# Side-chain swaps in a minibinder against an Hsp90 ATPase activator homologue domain

The target was an Activator of Hsp90 ATPase homologue 1/2-like C-terminal domain-containing protein from Actinomycetota.

Target sequence: MEFGSIEREIYVEATPEVVFEVVSSPEHIRGWWPDEASYELAPGADGVISFGDTSERLTVVDVQPPKVFRFRWTHGPGEVAAAGNSMLVTFELSPSGAGTLLRMTETGFRERGWEAATVEQCYRDHVTGWDHFLPRIAPYAATLRLQP

Starting minibinder: MRRERDRRVIRAIIRLAREQRELAARAGLPAEVYEELIRALERARTVEEARRVLRRFAERHSLQFSFADLFREIKRH

Backbone model:
Amino acid sequence: MEFGSIEREIYVEATPEVVFEVVSSPEHIRGWWPDEASYELAPGADGVISFGDTSERLTVVDVQPPKVFRFRWTHGPGEVAAAGNSMLVTFELSPSGAGTLLRMTETGFRERGWEAATVEQCYRDHVTGWDHFLPRIAPYAATLRLQP
Amino acid sequence: MRRERDRRVIRAIIRLAREQRELAARAGLPAEVYEELIRALERARTVEEARRVLRRFAERHSLQFSFADLFREIKRH
């Protein structure tokens, strides 16, 4: 499906419980993705993540420790996140050997109602962004094992 | 001196932009956008000028997510 979803899978040498905290906790997500994050880790909670002077709204959709964290983002201030005004991101975790297999899926591009060229540009922007940030998860998780 | 610090910060941002260009090319985004960005950053004399360049390019080309690390890095300084 062209420009319908982004899927990535990475292996992290940490338990599912640790990896879940890394990808879901506002405290830890700042170690690999936004530089500031404020949201309650509960379905329906609204919050904000920030990248320097820019910010994005985030709405938590699903929290199933240590297996699933799902949220919507990119909707505007004052908007209720839904299909059509936001992207849906799902992190799914499963044990794999001594570590965790982390699967990230982002959907919602086609549902935005944008012209095809705009959908394609946004999709490619997000592919670029995820390919930049997702590889930072494993090194960050490793620093948690080394902290006193 | 503040000018030396600003030059160091701007060079770091340019290095990250070059890395992003490679990822963007693999994702199919036009290389020209990043080449224009880098040229504009090379002309920036202050961190504030560089910040305005980043915001302008991100908005004009809808590159908010791929620019996220650049925004993160410039805020650190």
């Amino acid at each position: 499906m062209e420009f319908g979803s982004i899927e990535r899978e990475i292996y992290v040498e940490a338990t599912p419980e640790v990896v879940f905290e890394v990808v879901s906790s506002p405290e830890h997500i700042r170690g690999w993705w936004p530089d500031e994050a404020s949201y309650e880790l509960a379905p329906g909670a609204d919050g904000v993540i920030s990248f320097g002077d820019t910010s994005e709204r985030l709405t938590v959709v699903d929290v199933q420790p240590p297996k699933v964290f799902r949220f919507r983002w990119t909707h505007g201030p004052g908007e209720v996140a839904a299909a059509g005004n936001s992207m849906l991101v799902t992190f799914e975790l499963s044990p794999s050997g001594a570590g965790t297999l982390l699967r990230m899926t982002e959907t919602g591009f086609r549902e935005r109602g944008w012209e095809a060229a705009t959908v394609e540009q946004c999709y490619r922007d997000h592919v670029t962004g995820w390919d930049h940030f997702l590889p930072r998860i494993a090194p960050y998780a490793a620093t948690l094992r080394l902290q006193p | 001196m503040r000018r030396e610090r600003d030059r160091r910060v701007i060079r770091a941002i340019i290095r990250l932009a070059r890395e992003q260009r490679e990822l963007a090319a693999r994702a199919g985004l036009p290389a020209e956008v990043y080449e224009e960005l880098i040229r504009a950053l090379e002309r920036a004399r202050t961190v504030e000028e560089a910040r305005r360049v980043l915001r302008r390019f991100a908005e004009r080309h809808s590159l908010q997510f791929s620019f996220a690390d650049l925004f993160r890095e410039i805020k650190r300084h």

All structures and effects of sequence changes were computed by a prediction model, not measured.

## Ala27Gly and Arg51Asn

With Ala27Gly and Arg51Asn in the starting binder, computed binding went down sharply, and the model could not place the candidate reliably. Ala27, in the binder's first helix, had rested on target Val127 and made a backbone hydrogen bond to Arg124. Arg51, in the third helix, had formed a salt bridge with target Asp53. Glycine loosens helices and asparagine lacks a charge, so either swap could have been responsible. The starting design remained the template.

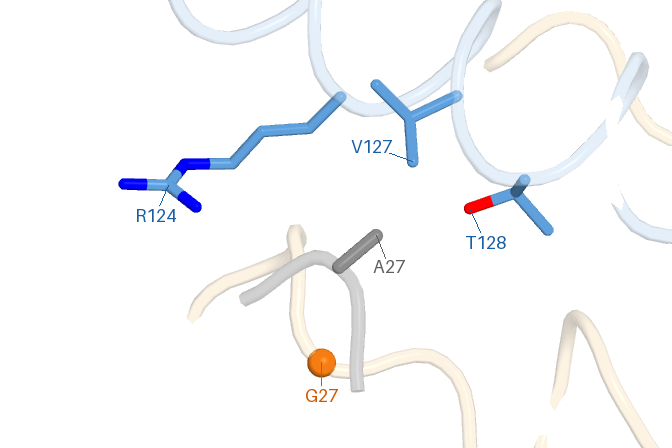
Ala27Gly laid onto the earlier pose near Arg124, Val127 and Thr128, with the old side chain gray, the new one orange and target residues blue. In every panel, a dashed line is a polar contact in that particular model; the text counts only contacts that most of the models share.

## Gln64Met and Phe65Tyr

The candidate carrying Gln64Met and Phe65Tyr ranked far worse and had no dependable pose. Both positions lay in the loop before the binder's fourth helix. Gln64 had only grazed target Asp125, whereas Phe65 had nestled among Trp33, Trp73, His126, Gly129, Trp130 and Phe133. That largely aromatic pocket may have had no room or partner for a tyrosine hydroxyl.

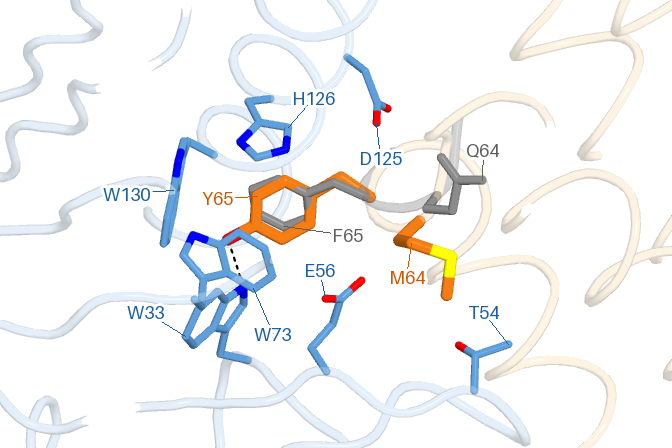
Phe65Tyr and Gln64Met, with target residues including Trp33, Trp73, His126 and Trp130.

## Gln64His and Phe65Leu

Gln64His with Phe65Leu also ranked far worse, again without a reliable placement. Leucine is hydrophobic but lacks the broad, flat face that Phe65 had offered the target's rings. Together with the tyrosine result, this suggested a pocket closely matched to phenylalanine, although position 64 changed both times.

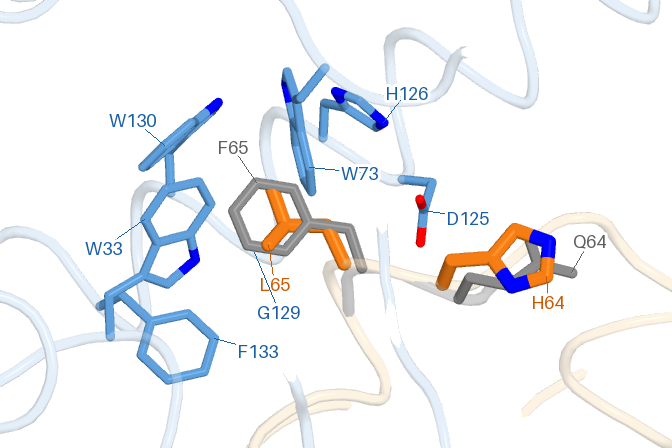
Phe65Leu and Gln64His, with target residues including Trp33, Trp73, Trp130 and Phe133.

## Leu29Ile and Lys75Glu

Computed binding went up with Leu29Ile and Lys75Glu. In the loop after the first helix, Ile29 lay against target Arg124 as leucine had. In the fourth helix, Glu75 still touched target Gly52 but gave up the lysine's salt bridges to Asp35 and Glu36.

Elsewhere, binder Arg72 gained a salt bridge to Asp35, Ser66 gained a hydrogen bond to the Asp125 backbone, and His61 lost its backbone hydrogen bond to Gln121. Arg72 may have compensated for the lysine, but the contacts did not clearly explain the gain. This candidate became the template.

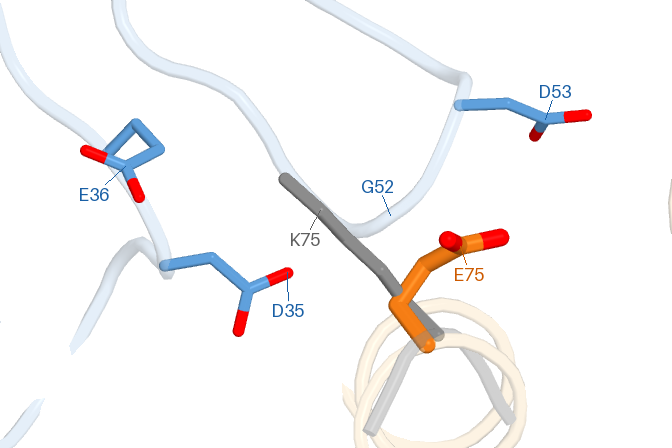
Lys75Glu beside target Asp35, Glu36, Gly52 and Asp53.

## Arg55Leu

Arg55Leu alone sent computed binding far down and left the pose uncertain. From the third helix, Arg55 had joined Arg51 in pairing with target Asp53. Leucine cannot make a salt bridge, so this acidic spot appeared to need a positive partner at 55.

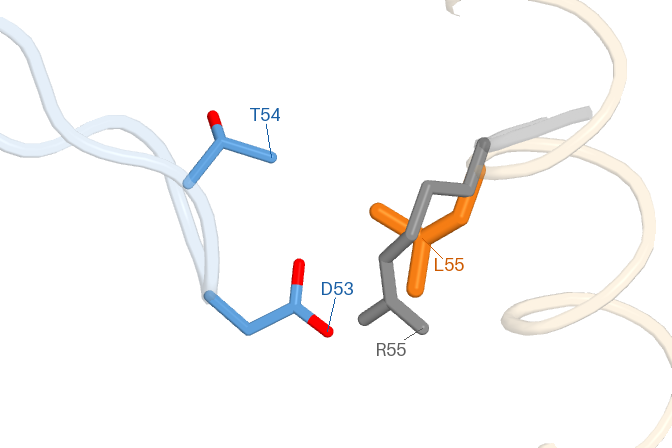
Arg55Leu laid onto the earlier pose, near target Asp53 and Thr54.

## Leu23Phe and Leu63Tyr

Introducing Leu23Phe and Leu63Tyr gave a candidate that ranked far worse. Leu23, in the first helix, had packed against target Asp131 and His132, and loop residue Leu63 against Asp125. The binder now docked differently, with Phe23 on Asp125 and Thr128 and Tyr63 on Pro139. One or both rings were probably too bulky for the original arrangement.

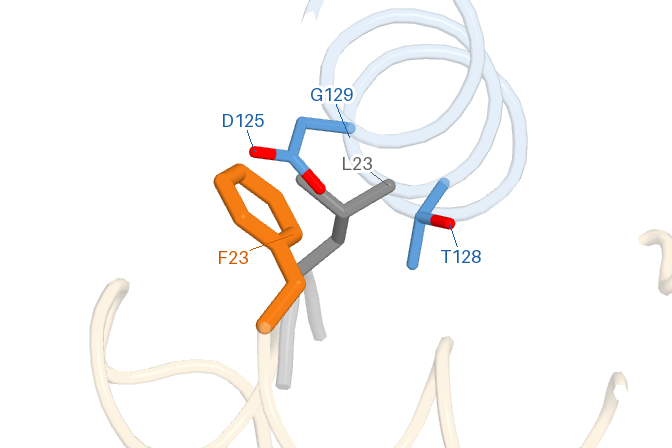
Leu23Phe near target Asp125, Thr128 and Gly129, with the old binder laid onto the new pose.

## Phe71Ser

Computed binding dropped steeply with Phe71Ser, and no trustworthy pose emerged. Phe71, in the fourth helix, had leaned on target Thr54 in the template and also on Phe51 in the starting design. A small, polar serine presumably could not cover that surface.

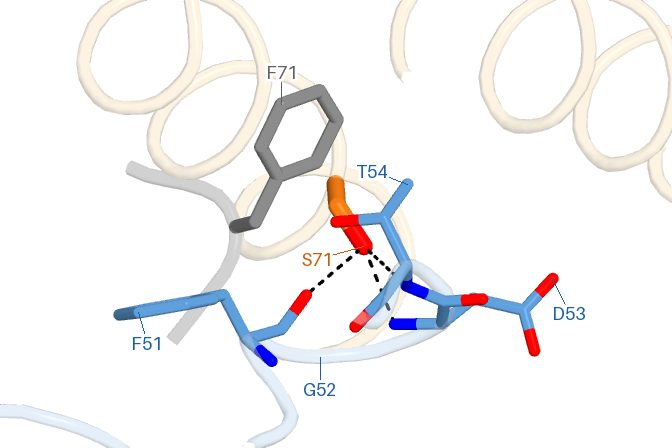
Phe71Ser beside target Phe51, Gly52, Asp53 and Thr54.

## Phe71Leu

Phe71Leu ranked far worse as well. Leu71 made no consistent contact with the target, and binder Ser66 lost its hydrogen bond to the Asp125 backbone. Hydrophobicity alone was apparently insufficient, and the ring's reach or shape seemed to matter.

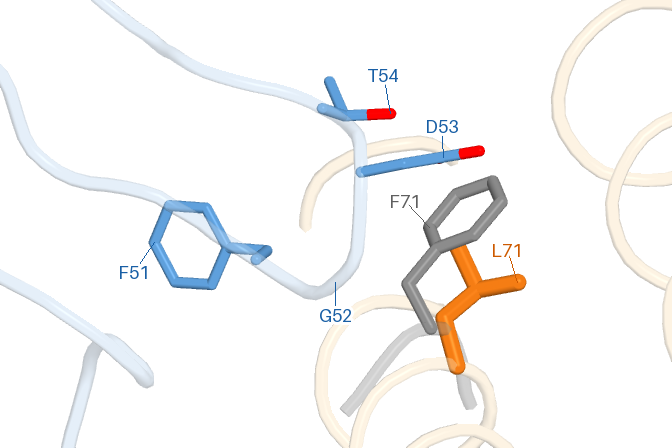
Phe71Leu beside target Phe51, Gly52, Asp53 and Thr54.

## Leu63Ala and Ser66Ala

Pairing Leu63Ala with Ser66Ala lowered computed binding greatly. Ala63 hardly reached target Asp125. Ala66, in the same loop, kept its backbone hydrogen bond to Asp125 and its packing on Thr128, but lost the serine's side-chain hydrogen bonds to Asp125. Binder Ala27 also left Val127 and Phe71 left Thr54, while Gln20 picked up His132. This candidate alone could not show which swap was costly.

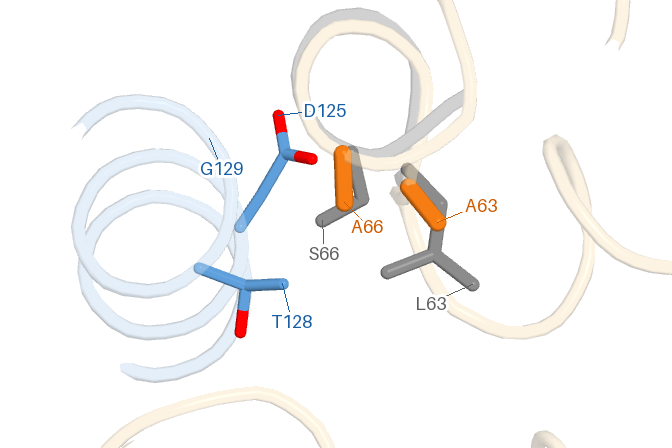
Ser66Ala and Leu63Ala, with target Asp125, Thr128 and Gly129.

## Ser66Arg and Arg72Trp

The Ser66Arg and Arg72Trp candidate ranked far worse, with no convincing docking. Ser66 had sat close against target Asp125 and Thr128, where arginine may not have fitted. Arg72, in the fourth helix, had hydrogen-bonded to the Trp33 backbone, touched Phe51 and paired with Asp35. Tryptophan removed that charge and added a rigid ring, an equally plausible cause.

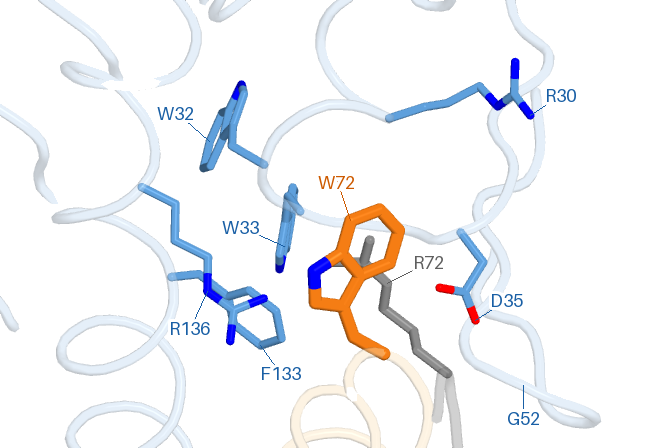
Arg72Trp, with target residues including Trp33, Asp35, Phe133 and Arg136.

## Ser66Ala

On its own, Ser66Ala ranked better and became the template. Ala66 retained the backbone hydrogen bond to target Asp125 and the packing on Thr128, so the hydroxyl was dispensable. A methyl group may have suited this close contact because it costs less to shield from water. The result also pointed to Leu63Ala as the source of the earlier pair's large drop.

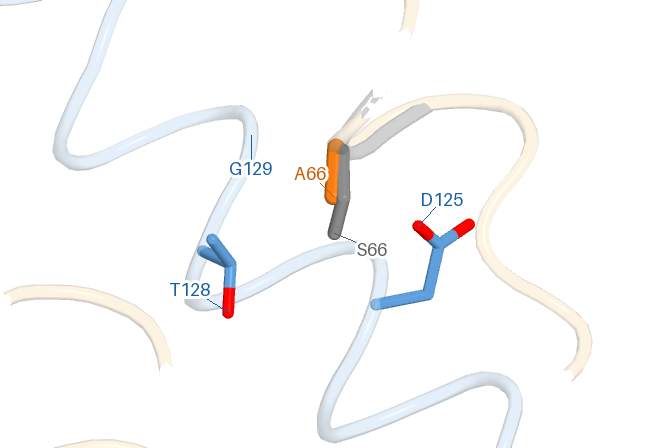
Ser66Ala beside target Asp125, Thr128 and Gly129.

## Leu63Met and Ala66Leu

Computed binding fell a long way with Leu63Met and Ala66Leu, and the binder's position became uncertain. Leucine at 66, like arginine before it, may have crowded the loop's approach to target Asp125 and Thr128. Flexible methionine might also have packed on Asp125 less well than Leu63.

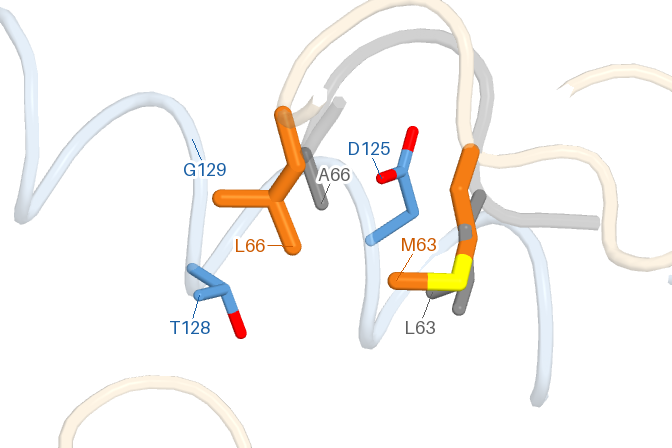
Ala66Leu and Leu63Met, with target Asp125, Thr128 and Gly129.

## Leu63Ala and Arg72Lys

Leu63Ala combined with Arg72Lys ranked far worse. Ala63 again only brushed target Asp125. Lys72 lacked the arginine's salt bridge to Asp35, but stayed against that residue, hydrogen-bonded to the Trp33 backbone and packed on Phe51 and Phe133.

Contacts around the first helix shifted too. Binder Leu23 lost Asp131 and His132, Gln20 moved from Thr128 to His132, and Ile29 gained contacts with Asp125 and Thr128. Given its earlier showing, Leu63Ala was the likelier cause.

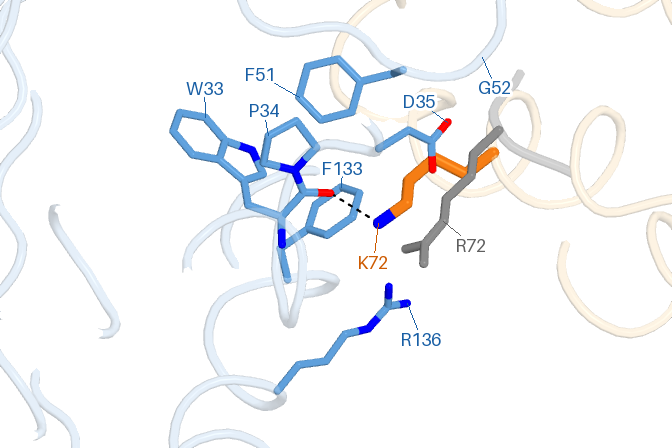
Arg72Lys, with target residues including Trp33, Asp35, Phe51 and Phe133.

## Leu23Phe and Gly28Ala

With Leu23Phe and Gly28Ala, computed binding went far down and no clear pose remained. Phenylalanine again replaced the leucine that fitted against target Asp131 and His132. Gly28, just past the first helix, had made a backbone hydrogen bond to target Arg124, possibly using a turn geometry that alanine disfavors. The two effects could not be separated.

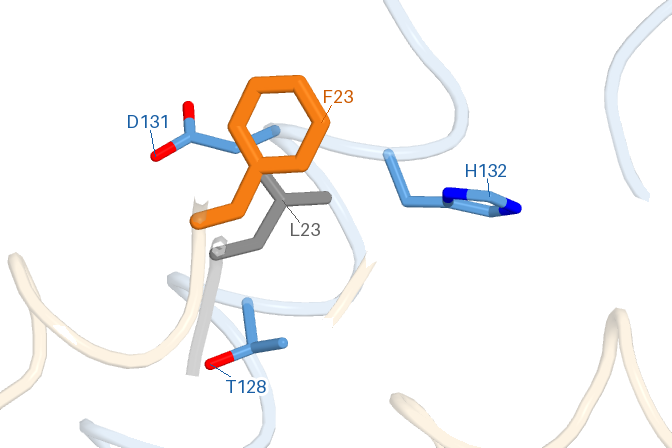
Leu23Phe beside target Thr128, Asp131 and His132.

## Arg55Lys and Phe71Tyr

The candidate with Arg55Lys and Phe71Tyr ranked worse, though by less than earlier candidates altered at these positions. Lys55 preserved the salt bridge to target Asp53. Tyr71 lost the packing on Thr54 and only skimmed Phe51 and Gly52. Retaining a charge and a ring may have limited the damage, with the lost packing a possible reason for the decline.

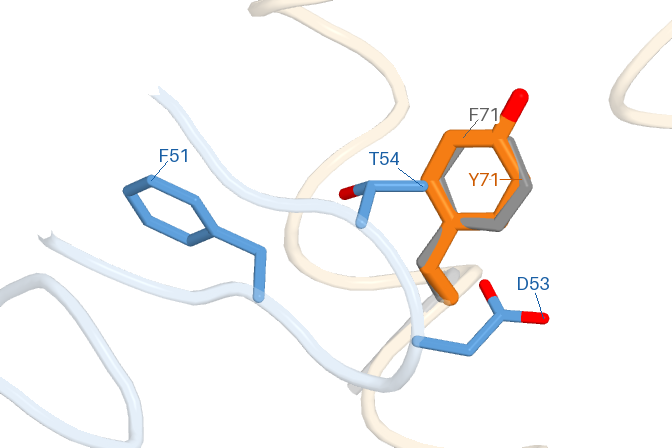
Phe71Tyr beside target Phe51, Asp53 and Thr54.

## Gln20Val and Arg72Lys

Gln20Val together with Arg72Lys raised computed binding, making this candidate the template. In the first helix, Gln20 had packed on target Thr128, whereas Val20 only lightly touched Thr128 and His132. Lys72 again traded the Asp35 salt bridge for a hydrogen bond to the Trp33 backbone and packing on Phe51 and Phe133, while staying near the like-charged Arg136.

The lysine's hydrocarbon stem may have suited those rings, but neither swap was tested alone. Its presence in a better-ranked candidate added to the case against Leu63Ala.

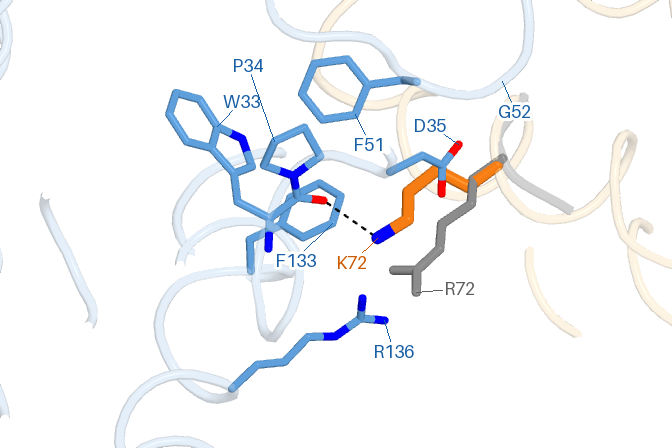
Arg72Lys, with target residues including Trp33, Phe51, Phe133 and Arg136.

## Arg55Glu and Leu63Ala

Arg55Glu plus Leu63Ala ranked far worse. Glu55 replaced the partner of target Asp53 with a like charge and made no lasting target contact. Ala63 once more fell short of packing on Asp125, and binder Gly28 lost its backbone hydrogen bond to Arg124. Both swaps probably contributed, and neither was kept.

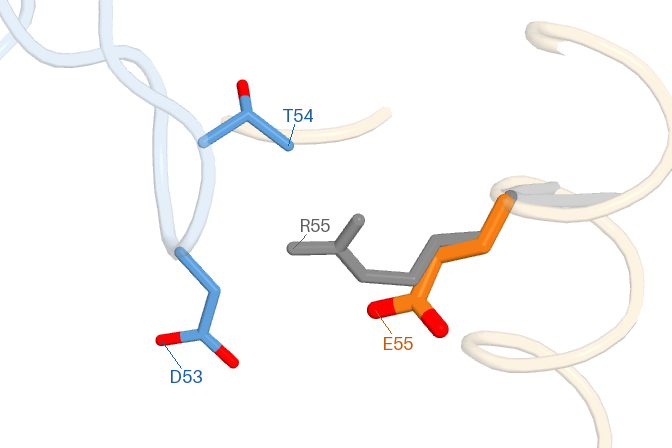
Arg55Glu near target Asp53 and Thr54.

## The resulting design

The best design carried Gln20Val, Leu29Ile, Ser66Ala, Arg72Lys and Lys75Glu. It ranked far better than the start, and its interface was predicted with confidence.

Final minibinder: MRRERDRRVIRAIIRLAREVRELAARAGIPAEVYEELIRALERARTVEEARRVLRRFAERHSLQFAFADLFKEIERH

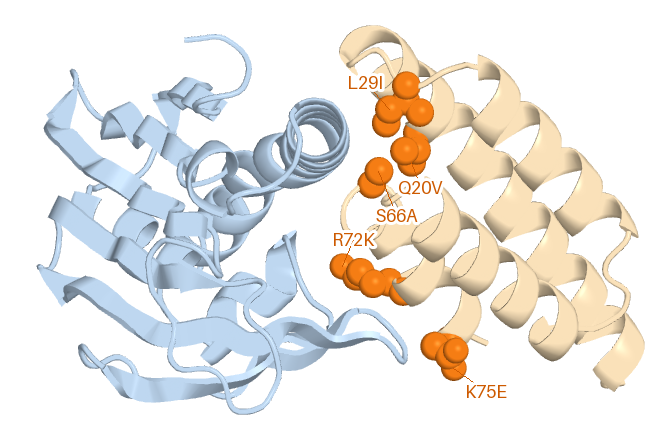
The final complex, with the target pale blue, the binder pale orange and side chains that differ from the start as orange spheres.

## What the predictions favored against this target

The predictions favored phenylalanine at binder position 65, in the aromatic pocket of target Trp33, Trp73, His126, Trp130 and Phe133. Around it, they favored leucine at 63 against Asp125 and a small residue at 66, where alanine beat serine and kept the backbone hydrogen bond to Asp125.

In the fourth helix, position 71 did best with phenylalanine against target Phe51 and Thr54. Position 72 accepted a long, positive side chain between Trp33, Asp35 and the nearby rings, while 75 did not need a positive charge. Binder Ala68, on Phe51 and Phe133, and Asp69, paired with His132 and Arg136, also carried the interface but were never varied.

Target Asp53 called for a positive charge at binder position 55, with Arg51 alongside. The other edge of the site was held by binder Leu23 on Asp131 and His132, Ala27 on Val127, and Gly28 and Ile29 at Arg124.

The clearest things to avoid were losing the charge at 55, removing the ring at 71 and shortening Leu63 to alanine. Replacing Phe65, enlarging position 66 and putting a ring at 23 or 72 also accompanied large drops in computed binding, though always alongside another swap.